# Shaping a nanobody against a DUF3109 domain-containing protein

Let's begin with the surface our nanobody covers: a patch of helices and neighbouring loops on a DUF3109 domain-containing protein from the Bacteroidota/Chlorobiota group. It offers hydrophobic side chains, a few charges and exposed backbone. Every structure and binding change here is a computational prediction rather than an observation.

Here is the target: MFTIAEIEVHQSIAETKFSCDLNACKGACCTFPGGRGAPLQDDEVQEIQEAFPFIKEYLPERHRSVIDQFGLVDGESGYYATQCIDGKACVFVYYDNDIAKCSFERAYYEKKISWQKPLSCHLFPIRIGRTENNGKEIHFEYFSECAPALDKGKNENIALNHFVSTPLERAFGKEWTEELNKRIETVQ

And here is the starting nanobody: AVQLQASGGGFVQPGGSLRLSCAASGFTFTLYSMGWFRQAPGKEREFVSAINPDGGSTYYADSVKGRFTISRDNSKNTVYLQMNSLRAEDTATYYCAAKPEILGNIRSLKSYSYWGQGTQVTVSS

A model of the two together, with the target as the first chain:
């Protein structure tokens, strides 16, 4: 555990090799059974509302029906999450050859929207938590569905902090991320 | 200020037709699903019909399915309920209501943020 600009970084971030293998996992992080969708910051609720017109046509009919009946998100301020299908798939998932993919990310790459996906999804498998003094901490969270990603990261020598550098810069800034990379290189 | 003004109620014989209108102002109409609810004297307010923000999906209570048609005109900020083959049990005050698309169950009273004053429909020989 070390600290950068008041954010506590668990040593698992520094020690993990990781690279997603979508052909192996089929987008399992978007479809985990867990009862709720992806956690949202309060300001991301508006981002979803503004992006929805551009992604609506990517969604399966069943997903659109769930949205119509139950809304885009679940919860309330401080506890929002994306709506989900039967406590499993995030409502904003579409399928490409049986691989679950984020409809927001598709619209982002097609240049229809400027917001890519929920930050929690973008950072995955890095999780943001709270310290006992209500500060921020980050850690790697293991999921068995991502075992192939750990193997691929080791075989290709891809450090987790480099694999998720873009969402780290989004969350904490470029300068913070560069300092993280320096600290991890120094420990090695 | 938010206003939902329902109109078009009246007296009609069984088998007759009425068209209700609800004009909305004071909020972004296209961000809301619109619903119709009704309340007969001595009874609880119940769901009748709803329509999603772009008008592409409609929902009906079983008791009105096939007889009532909900529609909306987003250029006029207005939702409609065409009521055909009216029966005595359709006699009630009809309320239009607005639910934000972002949150809540389209069939649930609790999910609707804005309510109109209602319009009376009376079906009697």
């Amino acid at each position: 555990m070390f600290t950068i600009a008041e954010i506590e970084v668990h040593q698992s971030i520094a020690e993990t090799k990781f690279s997603c293998d979508l052909n192996a996992c089929k987008g399992a992080c978007c479809t985990f059974p867990g009862g709720r969708g992806a956690p949202l910051q309060d300001d991301e609720v508006q981002e979803i509302q503004e992006a929805f017109p551009f992604i609506k046509e990517y969604l399966p009919e069943r997903h659109r029906s769930v949205i119509d009946q139950f809304g885009l998100v679940d919860g309330e301020s401080g506890y929002y999450a994306t709506q989900c299908i039967d406590g499993k798939a995030c409502v904003f998932v579409y399928y490409d050859n049986d691989i679950a993919k984020c409809s927001f990310e598709r619209a982002y790459y097609e240049k229809k929207i400027s917001w890519q996906k929920p930050l929690s999804c973008h950072l995955f498998p890095i999780r943001i938590g709270r310290t006992e003094n209500n500060g921020k901490e980050i850690h790697f969270e293991y999921f068995s569905e991502c075992a192939p990603a750990l193997d691929k990261g080791k075989n290709e020598n891809i450090a987790l902090n480099h694999f998720v550098s873009t969402p780290l810069e989004r969350a904490f800034g470029k300068e913070w991320t560069e300092e993280l990379n320096k600290r991890i290189e120094t420990v090695q | 200020a938010v206003q939902l003004q329902a109109s078009g109620g009246g007296f009609v014989q069984p088998g007759g037709s009425l068209r209700l209108s609800c004009a909305a102002s004071g909020f972004t109409f296209t961000l809301y699903s619109m619903g119709w609810f009704r309340q007969a004297p001595g009874k609880e307010r119940e769901f009748v019909s709803a329509i999603n923000p772009d008008g592409g999906s409609t929902y009906y209570a079983d008791s009105v399915k096939g007889r009532f048609t909900i529609s909306r005109d987003n250029s006029k900020n207005t939702v409609y309920l065409q009521m055909n083959s009216l029966r005595a049990e359709d006699t009630a005050t009809y309320y239009c209501a607005a639910k934000p698309e972002i949150l809540g169950n389209i069939r649930s009273l609790k999910s609707y943020s804005y309510w109109g004053q209602g319009t009376q429909v009376t079906v009697s020989s």

Numbering runs sequentially along each chain, without an antibody scheme. In the binder's CDR2 loop, Asn52, Ser57 and Tyr59 hydrogen-bond to target Asp68, while Asp54 forms a salt bridge with target Lys56. In CDR3, binder residues 101 to 106 lie along the surface, pairing their backbone with that of target Gln69, Phe70, Leu72 and Val73.

Each candidate is made from the best binder so far, the parent sequence, and compared with it.

## Glu101Tyr

We start in CDR3 with Glu101Tyr, and predicted binding is much stronger. The glutamate only rests against target Phe52. Tyrosine keeps that contact, extends to target Ile67 and Asp68, and hydrogen-bonds to Asp68. Its ring probably suits the hydrophobic surface, and removing a negative charge near the aspartate may help too. We carry this replacement forward.

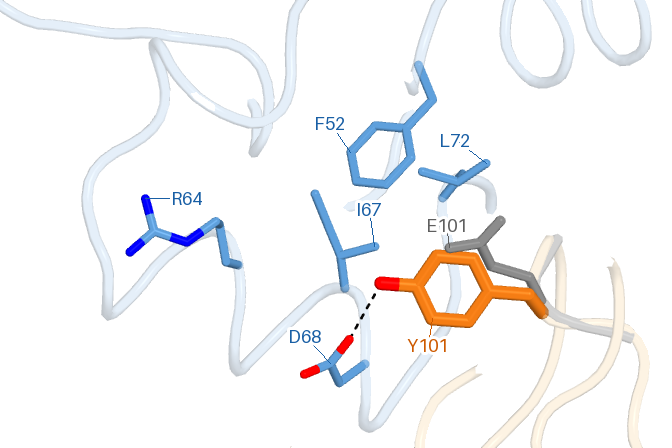
Glu101Tyr near target Phe52, Ile67 and Asp68, with the old side chain gray, the new one orange and target residues blue. Here and below, any dashes link polar atoms that lie close in one sampled model; the description keeps to bonds found in a majority of the models.

## Tyr101Arg/Leu103Gly

Tyr101Arg/Leu103Gly scores far below the parent sequence. The candidate cannot be placed reliably, so we reason from what is removed: the ring covering target Phe52 and Ile67, and the leucine against target Val73 and Asp74. Either loss could matter.

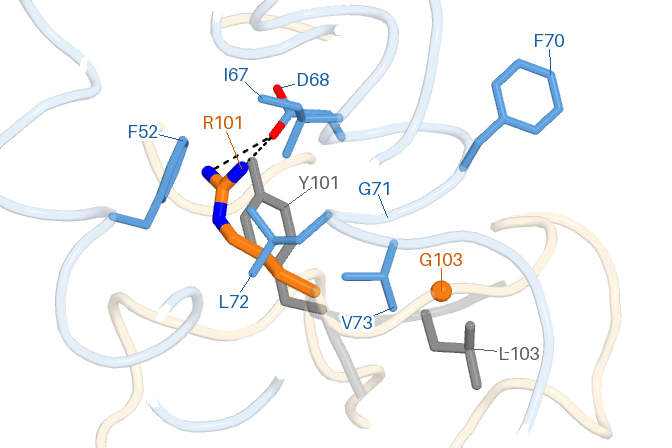
Tyr101Arg/Leu103Gly with target Phe52, Ile67, Asp68 and Val73.

## Gly104Ala/Arg107Leu

With Gly104Ala/Arg107Leu, predicted affinity is much lower. In the parent sequence, Gly104 bonds to the backbone of target Phe70, while Arg107 only grazes target Gln69. The new arrangement is uncertain. Perhaps even a methyl group disturbs the backbone pairing, but we cannot separate the two replacements.

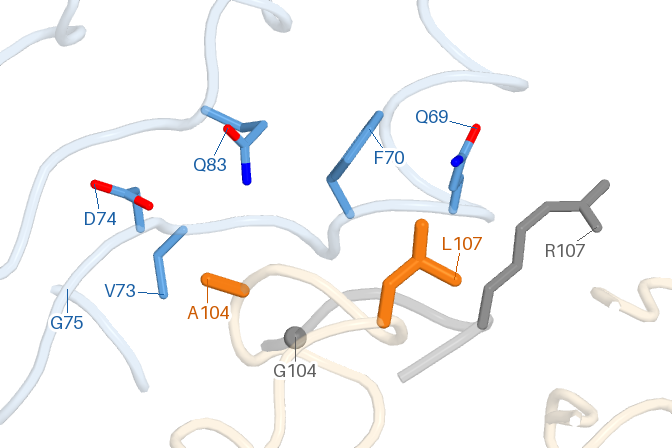
Gly104Ala/Arg107Leu beside target Gln69, Phe70 and Val73.

## Tyr59Ile/Ile102Phe

Tyr59Ile/Ile102Phe changes both loops, and predicted binding is improved. Position 59 gives up its hydrogen bond and packing with target Asp68 but stays against Gln69. At 102, phenylalanine keeps isoleucine's contacts with target Val45, Gln49 and Leu72, preserves the backbone bonds and adds packing against Val73.

Nearby, binder Ser57 now nestles against target Asp68, and binder Leu103 reaches target Tyr80. The ring may fill this surface more fully, though the gain belongs to the pair. Both join Tyr101 in the parent sequence.

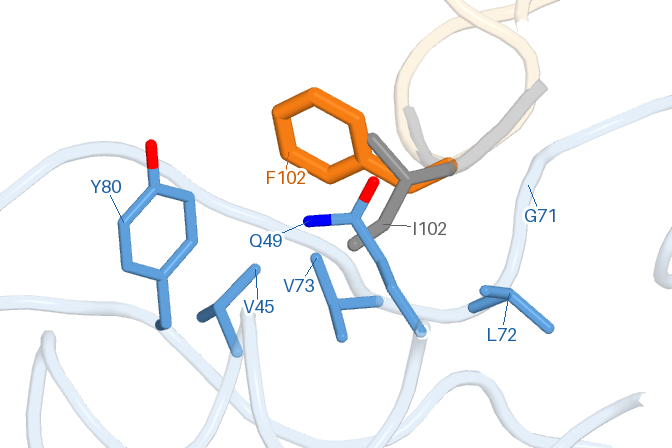
Ile102Phe among target Val45, Gln49, Leu72 and Val73.

## Ile106Leu

Ile106Leu, in CDR3, is expected to hurt considerably. Leucine retains the backbone bond to target Gln69 but loses isoleucine's packing there. Binder Ile59 also leaves Gln69, binder Tyr101 shifts its packing from target Asp68 to Leu72, and binder Asn52 switches to bonding with Asp68's backbone. Moving one branch point seems enough to unsettle both loops.

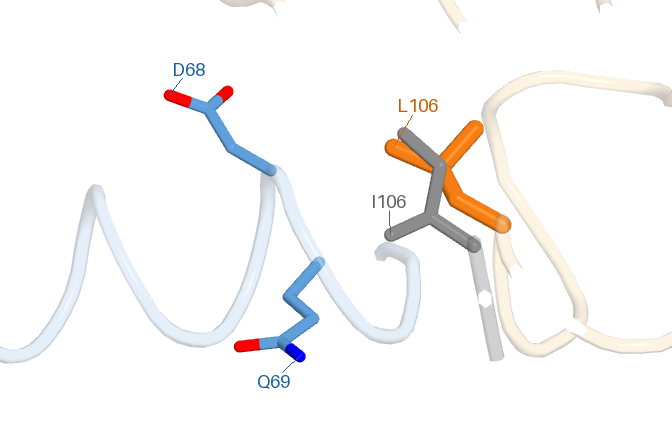
Ile106Leu next to target Asp68 and Gln69.

## Asn52Arg

Over in CDR2, Asn52Arg makes predicted binding much weaker. Asparagine sits against target Asp68 and hydrogen-bonds to it. You might expect arginine to form a salt bridge, yet no dependable placement emerges. The site may need asparagine's compact shape more than a complementary charge.

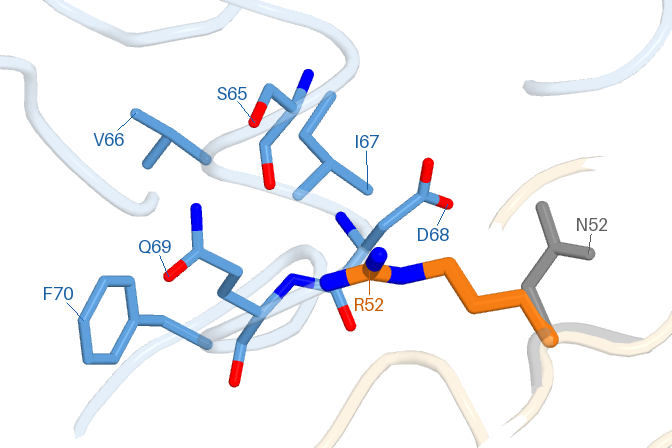
Asn52Arg, laid onto the parent sequence's pose, near target Ile67, Asp68 and Gln69.

## Tyr101His/Phe102Leu

For Tyr101His/Phe102Leu, predicted binding is sharply reduced. The complex is too uncertain to assign new contacts. Histidine may fall short of tyrosine's reach to target Asp68, while leucine removes the ring lying against target Val45 and Leu72. This candidate alone cannot apportion the loss.

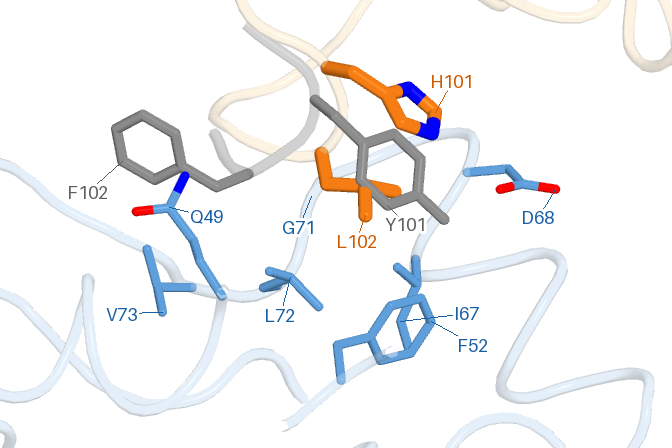
Tyr101His/Phe102Leu with target Gln49, Phe52, Asp68 and Leu72.

## Tyr101Asn

Tyr101Asn scores far below the parent sequence. Tyrosine's contacts with target Phe52, Ile67 and Asp68 disappear, hydrogen bond included, and asparagine merely brushes Gln49, Gly71 and Leu72. Binder Phe102 also loses its packing against target Val73. A short polar group apparently cannot span this site.

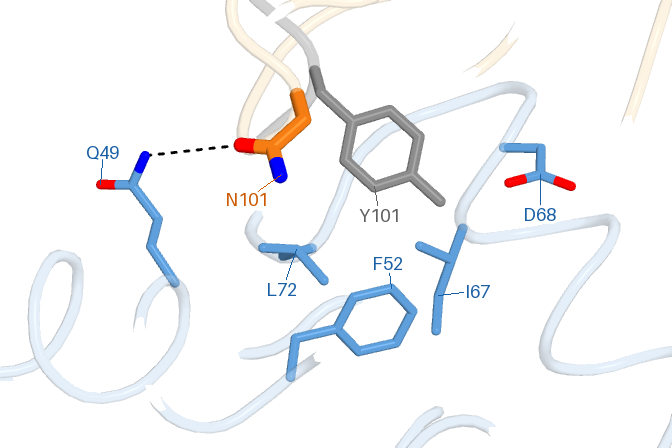
Tyr101Asn near target Gln49, Phe52, Ile67 and Asp68.

## Phe102Leu

Now take Phe102Leu alone: predicted affinity is far lower. Where phenylalanine covers target Val45, Gln49, Leu72 and Val73, the leucine candidate finds no convincing fit. Remember that isoleucine sits here in earlier parent sequences, so a ring is not obligatory. Shape probably matters alongside hydrophobicity.

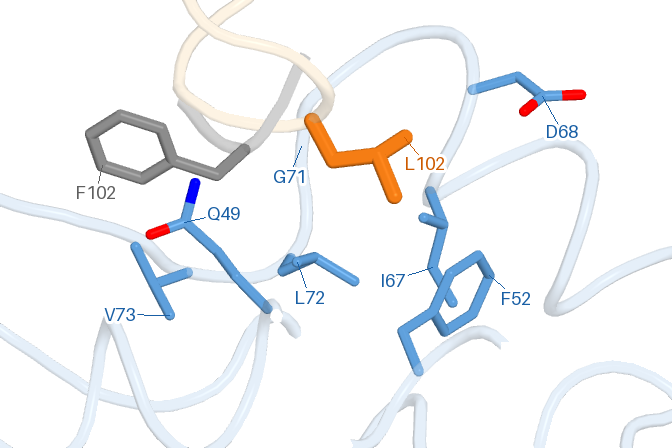
Phe102Leu beside target Gln49, Leu72 and Val73.

## Phe102Asn

At the same position, Phe102Asn greatly reduces predicted binding. We have no trustworthy new contacts, but a small amide is plausibly a poor substitute for a ring against target Val45, Leu72 and Val73. Burying a polar group is costly unless it finds a partner.

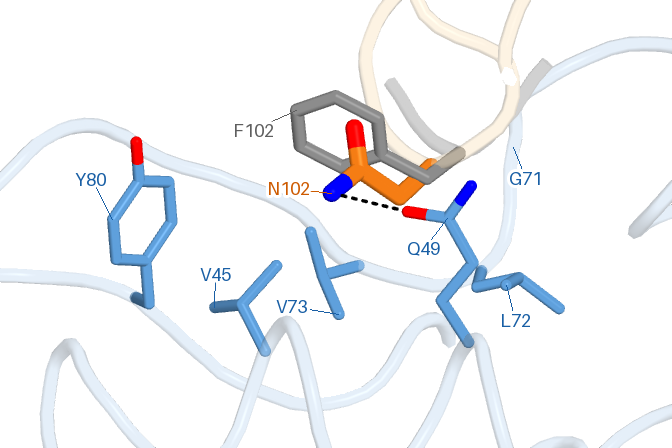
Phe102Asn among target Val45, Gln49, Leu72 and Val73.

## Ile106Arg

With Ile106Arg, predicted binding is weaker. Arginine keeps isoleucine's packing and backbone bond with target Gln69, adds a hydrogen bond to it and reaches Asp68. Binder Asn105 also bonds to Gln69, while binder Ile59 loses contact with it. The contacts do not readily explain the decline; immobilizing a long, charged side chain may cost more than it returns.

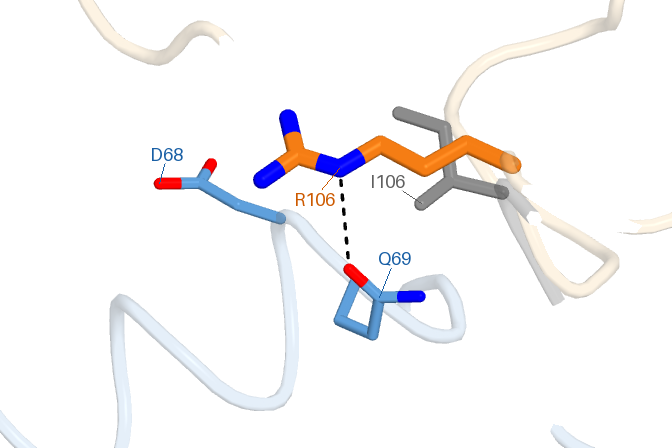
Ile106Arg alongside target Asp68 and Gln69.

## Asn105Val

One position back, Asn105Val gives a much lower predicted affinity. Both side chains lean on target Phe70, so the differences lie elsewhere: binder Ser57, Ile59 and Leu103 lose their packing against target Asp68, Gln69 and Tyr80, respectively. Valine branches close to the backbone, which may alter how the loop sits.

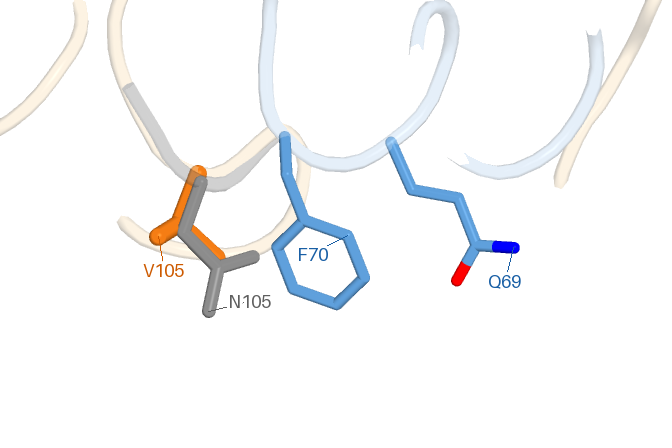
Asn105Val next to target Gln69 and Phe70.

## Leu103Asn/Gly104Thr

Leu103Asn/Gly104Thr is expected to hurt badly, and the binding geometry is left unresolved. Asparagine takes away a hydrophobic side chain that meets target Val73, Asp74 and Tyr80. Threonine adds bulk where glycine bonds to target Phe70. Either or both could be responsible.

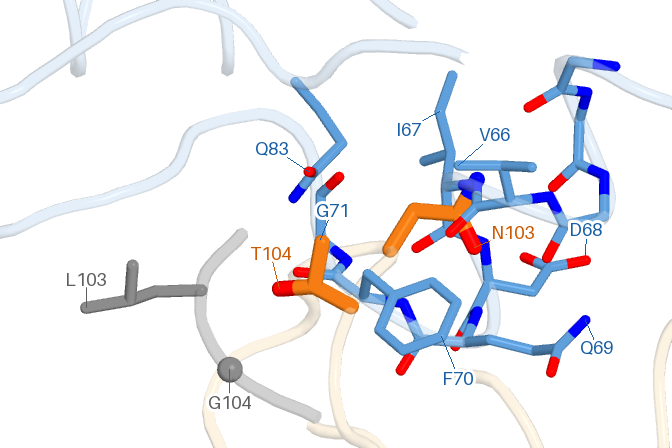
Leu103Asn/Gly104Thr, overlaid on the parent sequence's pose, near target Gln69, Phe70 and Gly71.

## Asn52Phe/Gly104Glu

Predicted binding for Asn52Phe/Gly104Glu is far weaker, with no reliable arrangement to inspect. Phenylalanine's side chain cannot reproduce asparagine's hydrogen bond to target Asp68, and glutamate brings size and charge to the backbone pairing at target Phe70. Both are plausible costs.

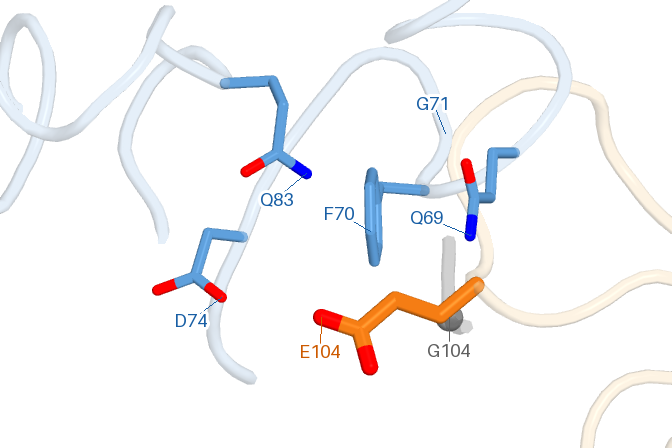
Gly104Glu with target Gln69, Phe70 and Asp74.

## Asn52Glu

The Asn52Glu candidate scores far below the parent sequence. Its contacts are uncertain, but a neutral partner of target Asp68 has become a like charge, suggesting repulsion. Since arginine also fares poorly, extra length may be a shared problem.

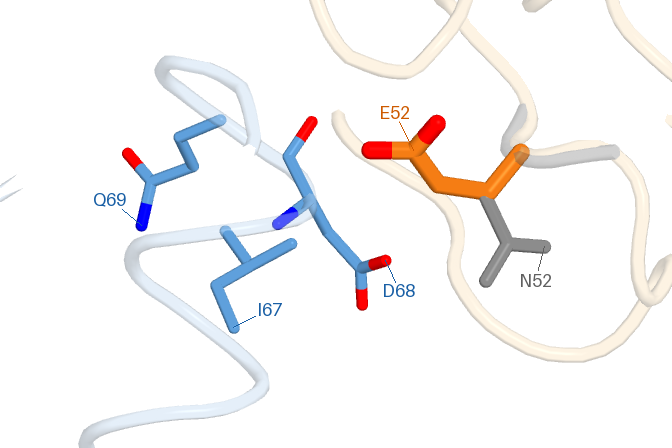
Asn52Glu, placed on the parent sequence's pose, beside target Ile67, Asp68 and Gln69.

## Phe102His/Asn105Ile

With Phe102His/Asn105Ile, predicted affinity is much lower. Histidine preserves most of phenylalanine's contacts but loses the packing against target Val73. Isoleucine still meets target Phe70, yet binder Gly104 loses its backbone bond to that residue. A more polar ring, a branched side chain at 105, or both may loosen the loop.

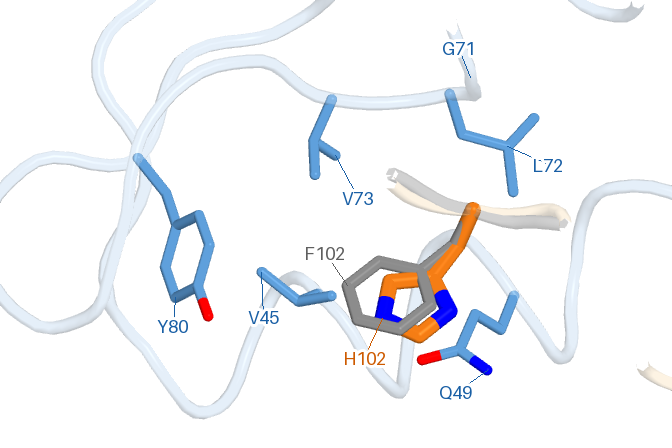
Phe102His among target Val45, Gln49, Leu72 and Val73.

## Leu103Gln/Gly104Asp

Leu103Gln/Gly104Asp leaves predicted binding greatly reduced, and the candidate's position is unclear. Glutamine may suit target Val73 and Tyr80 less well than leucine, while aspartate may obstruct the close approach that glycine makes to target Phe70.

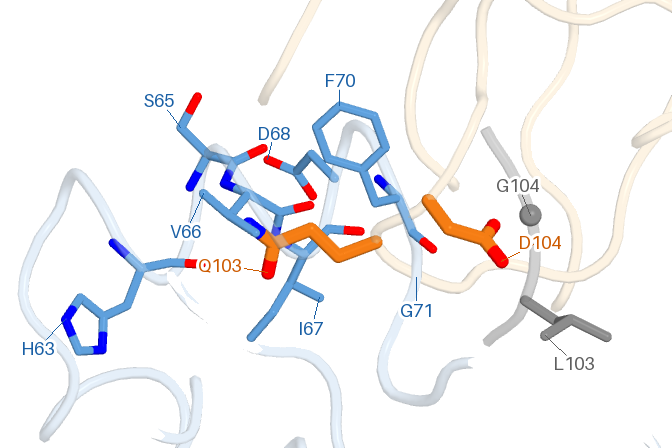
Leu103Gln/Gly104Asp, superimposed on the parent sequence's pose, near target Asp68, Phe70 and Gly71.

## Asn105Ser

With Asn105Ser, predicted binding is essentially unchanged. Serine rests against target Phe70 just as asparagine does. Set beside valine's result, this suggests that the position tolerates small polar side chains without branching near the backbone. The parent sequence keeps asparagine.

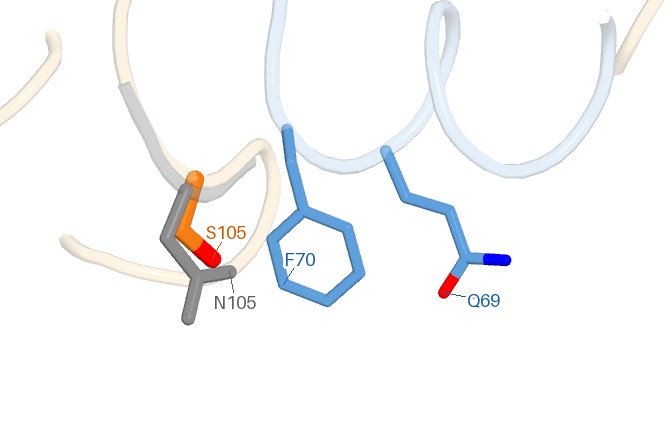
Asn105Ser beside target Gln69 and Phe70.

## Glu101Tyr/Tyr59Ile/Ile102Phe

The best design overall carries Glu101Tyr/Tyr59Ile/Ile102Phe. Its predicted binding is far stronger than the starting nanobody's, and its interface is modelled with confidence.

Here is its sequence: AVQLQASGGGFVQPGGSLRLSCAASGFTFTLYSMGWFRQAPGKEREFVSAINPDGGSTIYADSVKGRFTISRDNSKNTVYLQMNSLRAEDTATYYCAAKPYFLGNIRSLKSYSYWGQGTQVTVSS

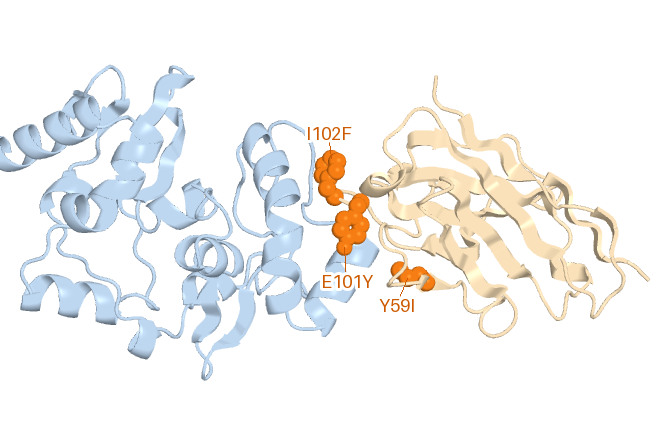
The whole complex, with the target pale blue, the binder pale orange and the changed side chains Ile59, Tyr101 and Phe102 as orange spheres.

So what does this target want? The predictions favor a CDR3 whose backbone pairs with target Gln69, Phe70, Leu72 and Val73, with closely fitting side chains around it. The clearest preference is tyrosine at binder position 101, covering target Phe52 and Ile67 while bonding to Asp68. Phenylalanine is favored at 102, against target Val45, Gln49, Leu72 and Val73, although its gain comes together with binder Ile59. Position 105 accepts asparagine or serine, and 106 prefers isoleucine against target Gln69.

In CDR2, the predictions favor compact, neutral Asn52 facing target Asp68. Binder Ser57's hydrogen bond and Asp54's salt bridge persist, though neither residue is varied. Binder Leu103 and Gly104 also look worth keeping, with the caution that they change only in paired replacements.

What the predictions discourage is shortening 101, putting leucine or a small polar group at 102, placing valine at 105, leucine or arginine at 106, or a long charged side chain at 52. On this surface, similar chemistry or an extra hydrogen bond appears to be no substitute for a side chain that fits.